# Fitting a helical minibinder to an avidin family protein

A phenylalanine on a loop of the target, an avidin family protein from Kordiimonas, touches side chains from two helices of a 71-residue minibinder.

Target: MTVKSLTVLAAGAVLFITAPSFARDCGDGIIGDWTTNIGATMRFEKVDGQTGMLSGQYIPASDPDMSFPLTGFVNPNGRDDSKAHYAVPVSVTVSFGEFGGITNWSGTCSMTDGKPVIETEDLIIFPMADYYWSHVVDNHDTLVVKD

Starting binder: SEEIERVRKLLRFVEIAFNLSYEEMLEMLRAYEAGIPPDDVELLKDEYNRFAYDQVVFLLRKLRELEEEEQ

A model of the two together, with the target as the first chain:
């Protein structure tokens, strides 16, 4: 009876323990940072599960040491990411404090090529203008995920 | 004065809300006062800048008027 030596190959198992990666989407994955068309950051920090109330910070591109409270609503009740014409309504507002302006964004979050995109119309509101209708400037603003 | 400071804060709001520098806003005013059509101004070919144009001109002219009144 021949006893063969068992050579135990100690395969060095490298355990890659990574922090959980949260998928960005139009549901819970709407939480996080978004970049506007002009390079500002919208930081969505919290959504109230019962009201849809959204809170966070707006960080200007021109001065990243500034931040302004951002508040609004997200309504995911009609969400269906599998369907091309379904979207999640999103509406947010920033008051720019001592600088006197308010900006409102209203639009939709939807999935494009597996990535969430928020398309908005925004209203930039001035306390001083030549004419009554000149107080409001409208634009289109696309928010994309910022990592 | 208080009104000059209000206008300066609003110019800062334009810088934030449109990502425009003060020098870019002065370029818009110079083009306006020279009578250059907006379509011929390179800076105004950007859609965001084009939407800010009327407010930039208004606020900068307002600031100049107020500063001249205080001299």
């Amino acid at each position: 009876m021949t006893v063969k030596s068992l050579t135990v190959l100690a395969a060095g198992a490298v355990l890659f323990i990574t922090a959980p990666s949260f998928a960005r989407d139009c549901g819970d994955g709407i939480i996080g940072d978004w970049t506007t068309n002009i390079g500002a950051t919208m930081r969505f920090e919290k959504v109230d599960g019962q009201t849809g109330m959204l809170s966070g910070q707006y960080i200007p591109a021109s001065d990243p040491d500034m931040s302004f409270p951002l508040t609004g609503f997200v309504n995911p009740n009609g969400r269906d990411d599998s369907k091309a014409h379904y979207a999640v309504p999103v509406s947010v507002t920033v008051s720019f404090g001592e600088f006197g302006g308010i900006t409102n964004w209203s639009g939709t979050c939807s999935m494009t090529d597996g990535k969430p995109v928020i398309e908005t119309e925004d209203l930039i509101i001035f306390p001083m203008a030549d004419y009554y209708w000149s107080h409001v400037v409208d634009n289109h603003d696309t928010l994309v995920v910022k990592d | 004065s208080e009104e000059i400071e209000r206008v300066r804060k609003l110019l800062r709001f334009v810088e934030i809300a449109f990502n425009l520098s003060y020098e870019e806003m002065l370029e818009m005013l110079r083009a306006y006062e020279a009578g250059i059509p907006p379509d011929d101004v390179e800076l105004l070919k950007d859609e965001y800048n084009r939407f800010a144009y009327d407010q930039v001109v208004f606020l900068l002219r307002k600031l100049r008027e107020l500063e001249e009144e205080e001299q």

That residue is the target's Phe126, and it meets binder helices 1 and 3. Each trial edits the working design, the best variant so far, and is judged against it. All structures and effects on binding are computed estimates, untested by experiment.

## Around the target's Phe126

Problem 1. Binder Phe13 nestles among target Phe96, Phe99, Gly101, Ile124 and Phe126, while binder Ala17 grazes target Ile38 and Ile124. Should F13M/A17G go into an affinity-maturation round?

Solution. No; it is predicted to undermine binding. No reliable bound arrangement emerges, so contacts cannot explain the loss. Removing a ring and adding a helix-loosening glycine could each contribute.

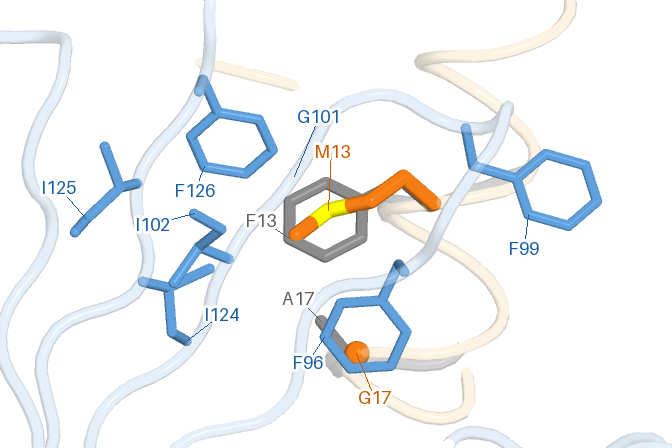
F13M/A17G near target Phe96, Phe99, Ile124 and Phe126, with old side chains gray, new ones orange and target residues blue. In every panel, a dashed line is a polar contact in that particular model; the text follows the consensus of the predictions, so the two can differ.

Problem 2. Binder Gln55 rests on target Phe126 and hydrogen-bonds to the backbone of target Ser134. Is Q55F harmful or helpful to the complex?

Solution. Harmful, by prediction. The binder cannot be placed with confidence. One possible reason is that a phenylalanine side chain cannot supply the hydrogen bond.

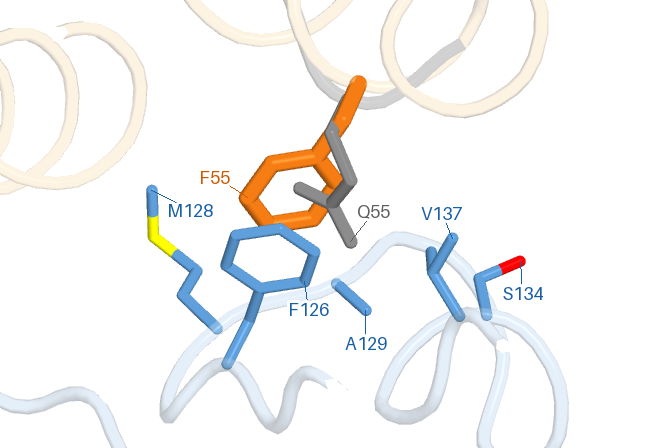
Q55F beside target Phe126, Met128 and Ser134.

Problem 3. Binder Val7, on helix 1, touches target Met128, and binder Gln55 still meets target Phe126 and Ser134. What happens to binding with V7F/Q55H?

Solution. Predicted binding stays about level, so the starting binder remains the working design. Both new residues keep the old partners. Histidine preserves the hydrogen bond, which may be why it is tolerated.

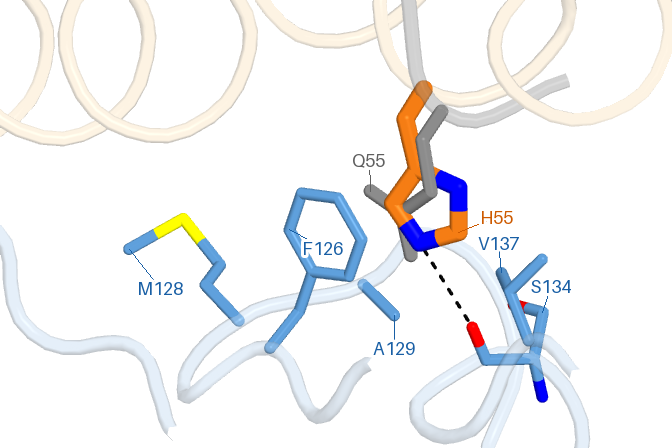
Q55H beside target Phe126, Met128 and Ser134.

## The target's Asp130 loop and Phe68 patch

Problem 4. Binder Asp54, on helix 3, has no lasting contact with the target. How would you characterise the effect of D54R?

Solution. Favourable: modelled binding improves, and D54R joins the working design. The arginine forms a salt bridge with target Asp130 and leans on target Tyr131. A long, positive side chain probably suits this acidic spot better than a short, negative one.

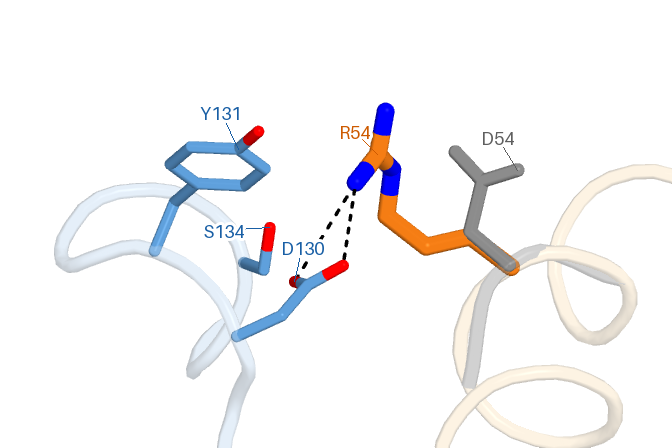
D54R with target Asp130, Tyr131 and Ser134.

Problem 5. Binder Ile16, on helix 1, contacts a hydrophobic patch of target Pro60, Met66, Phe68, Phe96 and Phe99. Binder Tyr48, on helix 3, touches target Ile38 and Asn139 and hydrogen-bonds to target Asp122. Would I16F/Y48S make the binder better?

Solution. Probably, yes: the predicted gain is large, and both edits are kept. Binder Phe16 covers the same patch and adds a backbone hydrogen bond to target Tyr58, while binder Ser48 hydrogen-bonds to target Asn139. Binder Glu15 also gains a backbone hydrogen bond to target Ser62. Fuller packing may help, but neither edit can be credited alone.

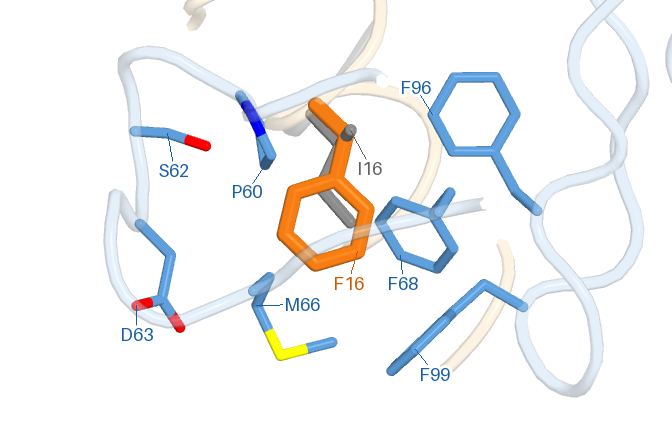
I16F among target Pro60, Met66, Phe68, Phe96 and Phe99.

## Along the target's Met128 loop

Problem 6. Binder Phe58, on helix 3, lies across target Met128, Ala129 and Asp130. Should F58W go forward?

Solution. No; it seems to weaken modelled binding. Tryptophan touches the same residues, while binder Gln55 shifts its hydrogen bond from the backbone of target Met128 to that of Ser134. The larger ring may nudge the helix along the loop.

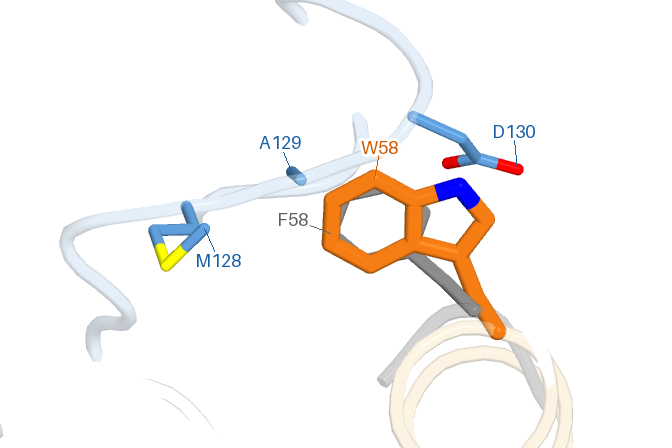
F58W against target Met128, Ala129 and Asp130.

Problem 7. Binder Val14, on helix 1, sits against target Phe126. Does V14Y harm or help the complex?

Solution. The predicted harm is large. Tyrosine still meets target Phe126, but binder Arg6 and Val7 lose target Met128, and binder Leu10 loses target Gly100. Helix 3 meanwhile gains loop contacts, suggesting that the extra bulk tilts the binder.

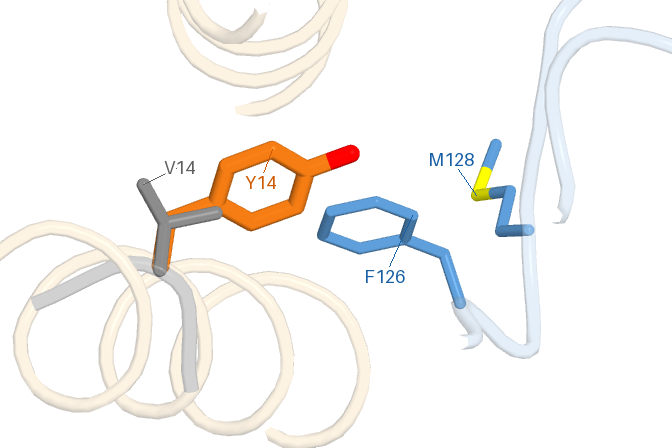
V14Y with target Phe126 and Met128.

## The target's His140 strand and aromatic pocket

Problem 8. Binder Glu47, on helix 3, only brushes target His140. What happens to binding with E47Q?

Solution. Binding is expected to stay level, and the edit is left out. Glutamine finds no steady partner, so the charge here probably matters little.

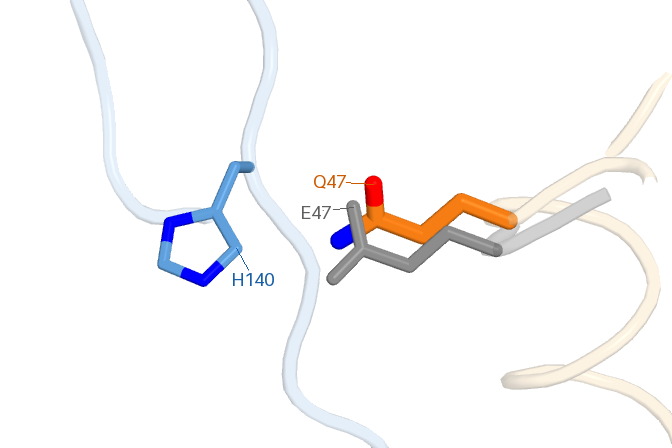
E47Q near target His140.

Problem 9. Binder Phe13 occupies the pocket lined by target Phe96, Phe99, Gly101, Ile124 and Phe126. How would you characterise F13M alone?

Solution. Unfavourable: computed binding suffers. Methionine reaches the same residues, though binder Arg6 loses target Met128. A flexible chain probably matches these aromatic walls less well than a flat ring.

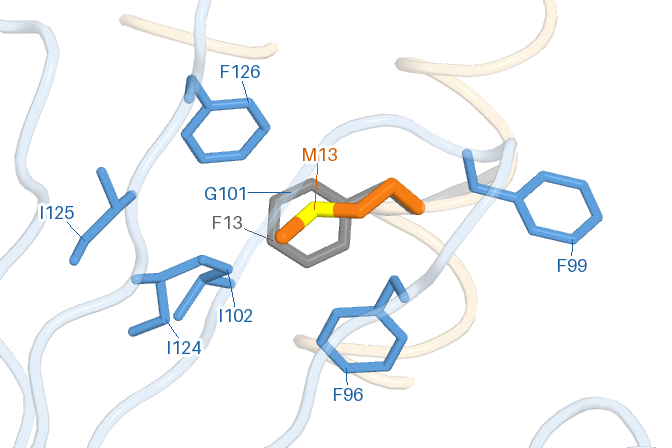
F13M among target Phe96, Phe99, Ile124 and Phe126.

Problem 10. Binder Phe51, on helix 3, covers target strand residues Asp138, Asn139 and His140. Would F51A make the binder better?

Solution. The prediction says yes, and F51A enters the working design. Alanine merely skims target Val137, Asp138 and Asn139, so added contact does not explain the gain. Perhaps a bulky hydrophobic ring fits poorly against this largely polar stretch.

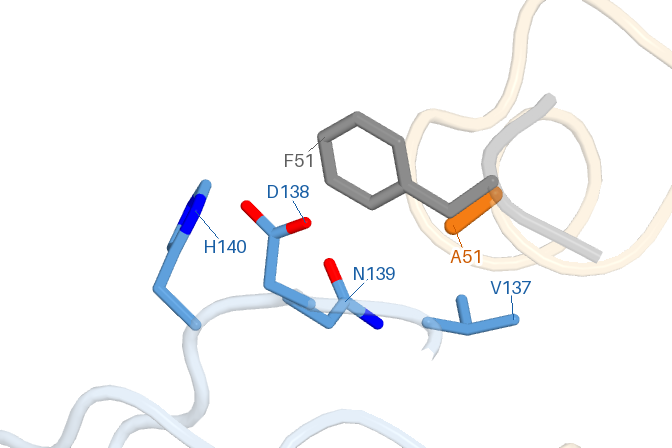
F51A beside target Val137, Asp138, Asn139 and His140.

## The hydrophobic surface under binder helix 1

Problem 11. Binder Phe16 fills the target's Phe68 patch. Binder Gln55 touches target Phe126 and hydrogen-bonds to the backbone of target Met128. Should F16W/Q55Y go into affinity maturation?

Solution. No; predicted binding declines. Tyrosine keeps glutamine's contacts. Tryptophan gains a hydrogen bond to target Asp63 but loses target Phe96 and the backbone bond to target Tyr58. It may be too large, although either edit could be responsible.

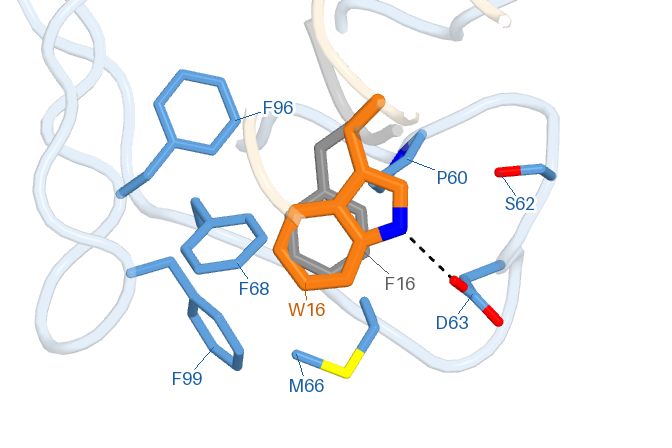
F16W with target Asp63, Phe68, Phe96 and Phe99.

Problem 12. Binder Phe13 reaches target Ile124 as well as the pocket's aromatic rings. Is F13H harmful or helpful?

Solution. Harmful, in the model. Histidine loses target Ile124, and binder Val14 loses target Phe126. A smaller, polar ring seems poorly suited to this oily pocket.

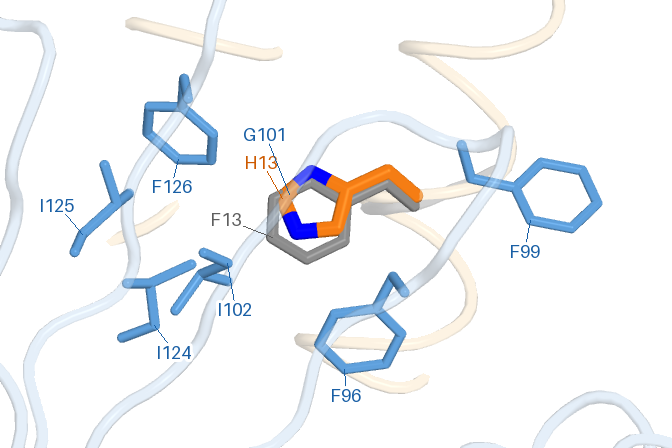
F13H among target Phe96, Phe99, Ile124 and Phe126.

Problem 13. Binder Phe16 spans target Pro60, Met66, Phe68, Phe96 and Phe99. What happens when the binder carries F16M?

Solution. Modelled binding holds roughly steady, and the working design keeps phenylalanine. Methionine gives up target Met66 and the bond to target Tyr58, yet retains the rest of the patch. Its hydrophobic reach may be enough.

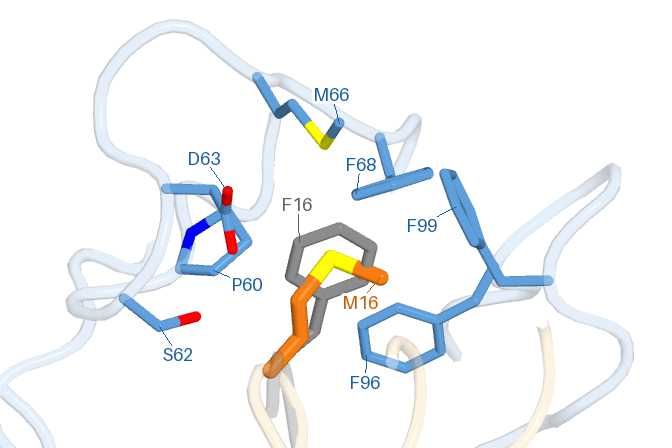
F16M among target Pro60, Met66, Phe68, Phe96 and Phe99.

Problem 14. With binder Phe16 still across that patch, how would you characterise F16V?

Solution. Unfavourable: predicted binding drops. Valine keeps the backbone bond to target Tyr58 but misses target Met66 and Phe68, and binder Arg12 loses its salt bridge to target Asp63. Valine is probably too short.

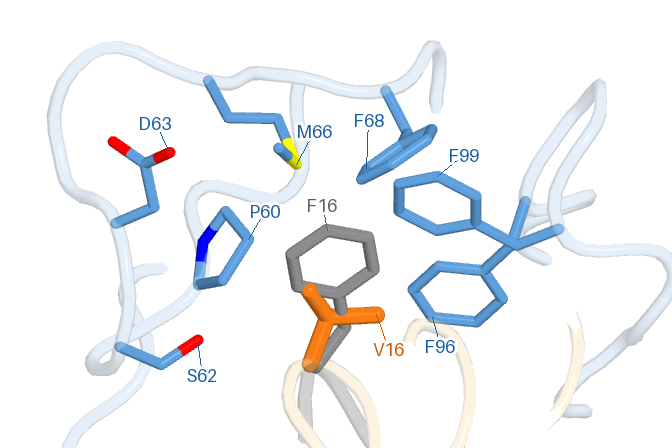
F16V with target Asp63, Met66, Phe68 and Phe96.

Problem 15. Binder Arg6 lies against target Met128, and binder Phe16 against the target's Phe68 patch. Would R6I/F16I improve the binder?

Solution. Probably not; it is predicted to be worse. Binder Ile6 scarcely reaches target Met128. Binder Ile16 keeps the patch, but the backbone bonds to target Tyr58 and Ser62 disappear. Shorter reach at either position could account for the result.

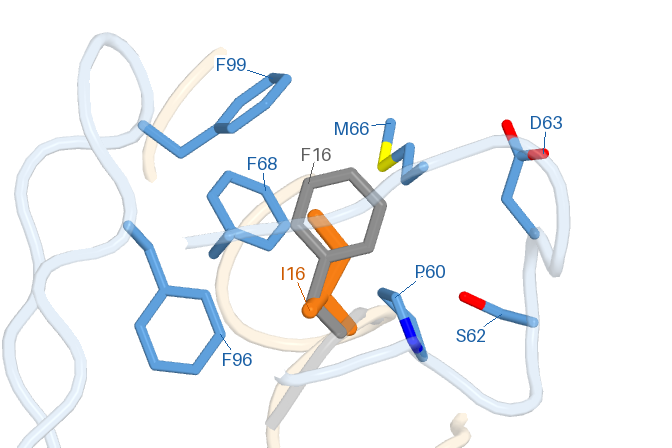
F16I with target Pro60, Ser62, Met66 and Phe68.

Problem 16. Binder Phe13 sits in the target's aromatic pocket, and binder Ala51 lightly touches target Val137, Asp138 and Asn139. Should F13Y/A51I go forward?

Solution. No; it is expected to undermine binding. Tyrosine adds hydrogen bonds to target Thr103 and the backbones of target Ile102 and Ile125. Isoleucine settles against target Val137 and Asn139, while binder Phe18 and Ser48 lose their respective contacts with those residues. Burying a hydroxyl or crowding the strand may outweigh the new bonds; the paired edits leave this open.

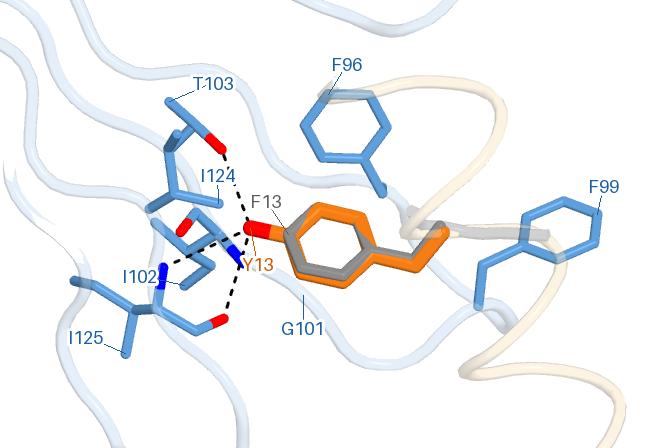
F13Y with target Phe96, Ile102, Thr103 and Ile125.

## The whole interface

The best design carries I16F/Y48S/F51A/D54R. It is predicted to bind far better than the start, with a confidently modelled interface.

Final binder: SEEIERVRKLLRFVEFAFNLSYEEMLEMLRAYEAGIPPDDVELLKDESNRAAYRQVVFLLRKLRELEEEEQ

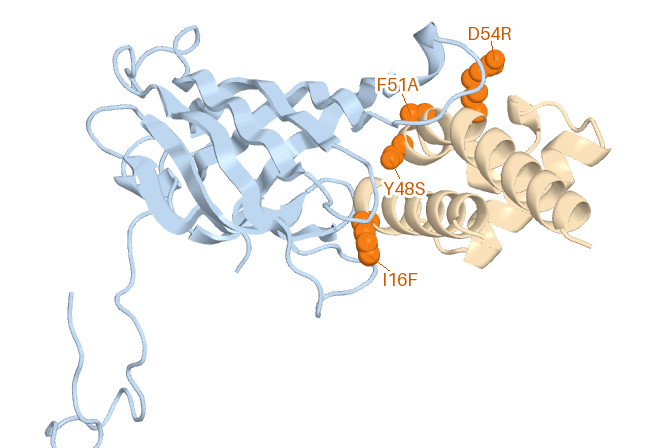
The final complex, with the target pale blue, the binder pale orange and side chains that differ from the start as orange spheres.

On binder helix 1, the predictions favour phenylalanine at 13 for the aromatic pocket, compact valine at 14 against target Phe126, and phenylalanine or methionine at 16 for the hydrophobic patch. Binder Lys9 and Arg12 flank this core with salt bridges to target Glu98 and Asp63.

On helix 3, they favour arginine at 54 opposite target Asp130, a hydrogen-bonding residue such as glutamine at 55, and phenylalanine at 58. Small side chains appear to suit the target's Asn139 strand: alanine at 51 and, less certainly, serine at 48.

The predictions argue against methionine or histidine at binder position 13, tyrosine at 14, valine at 16, phenylalanine at 51 or 55, and tryptophan at 58. They favour matching each side chain's size and polarity to its site over simply adding contacts.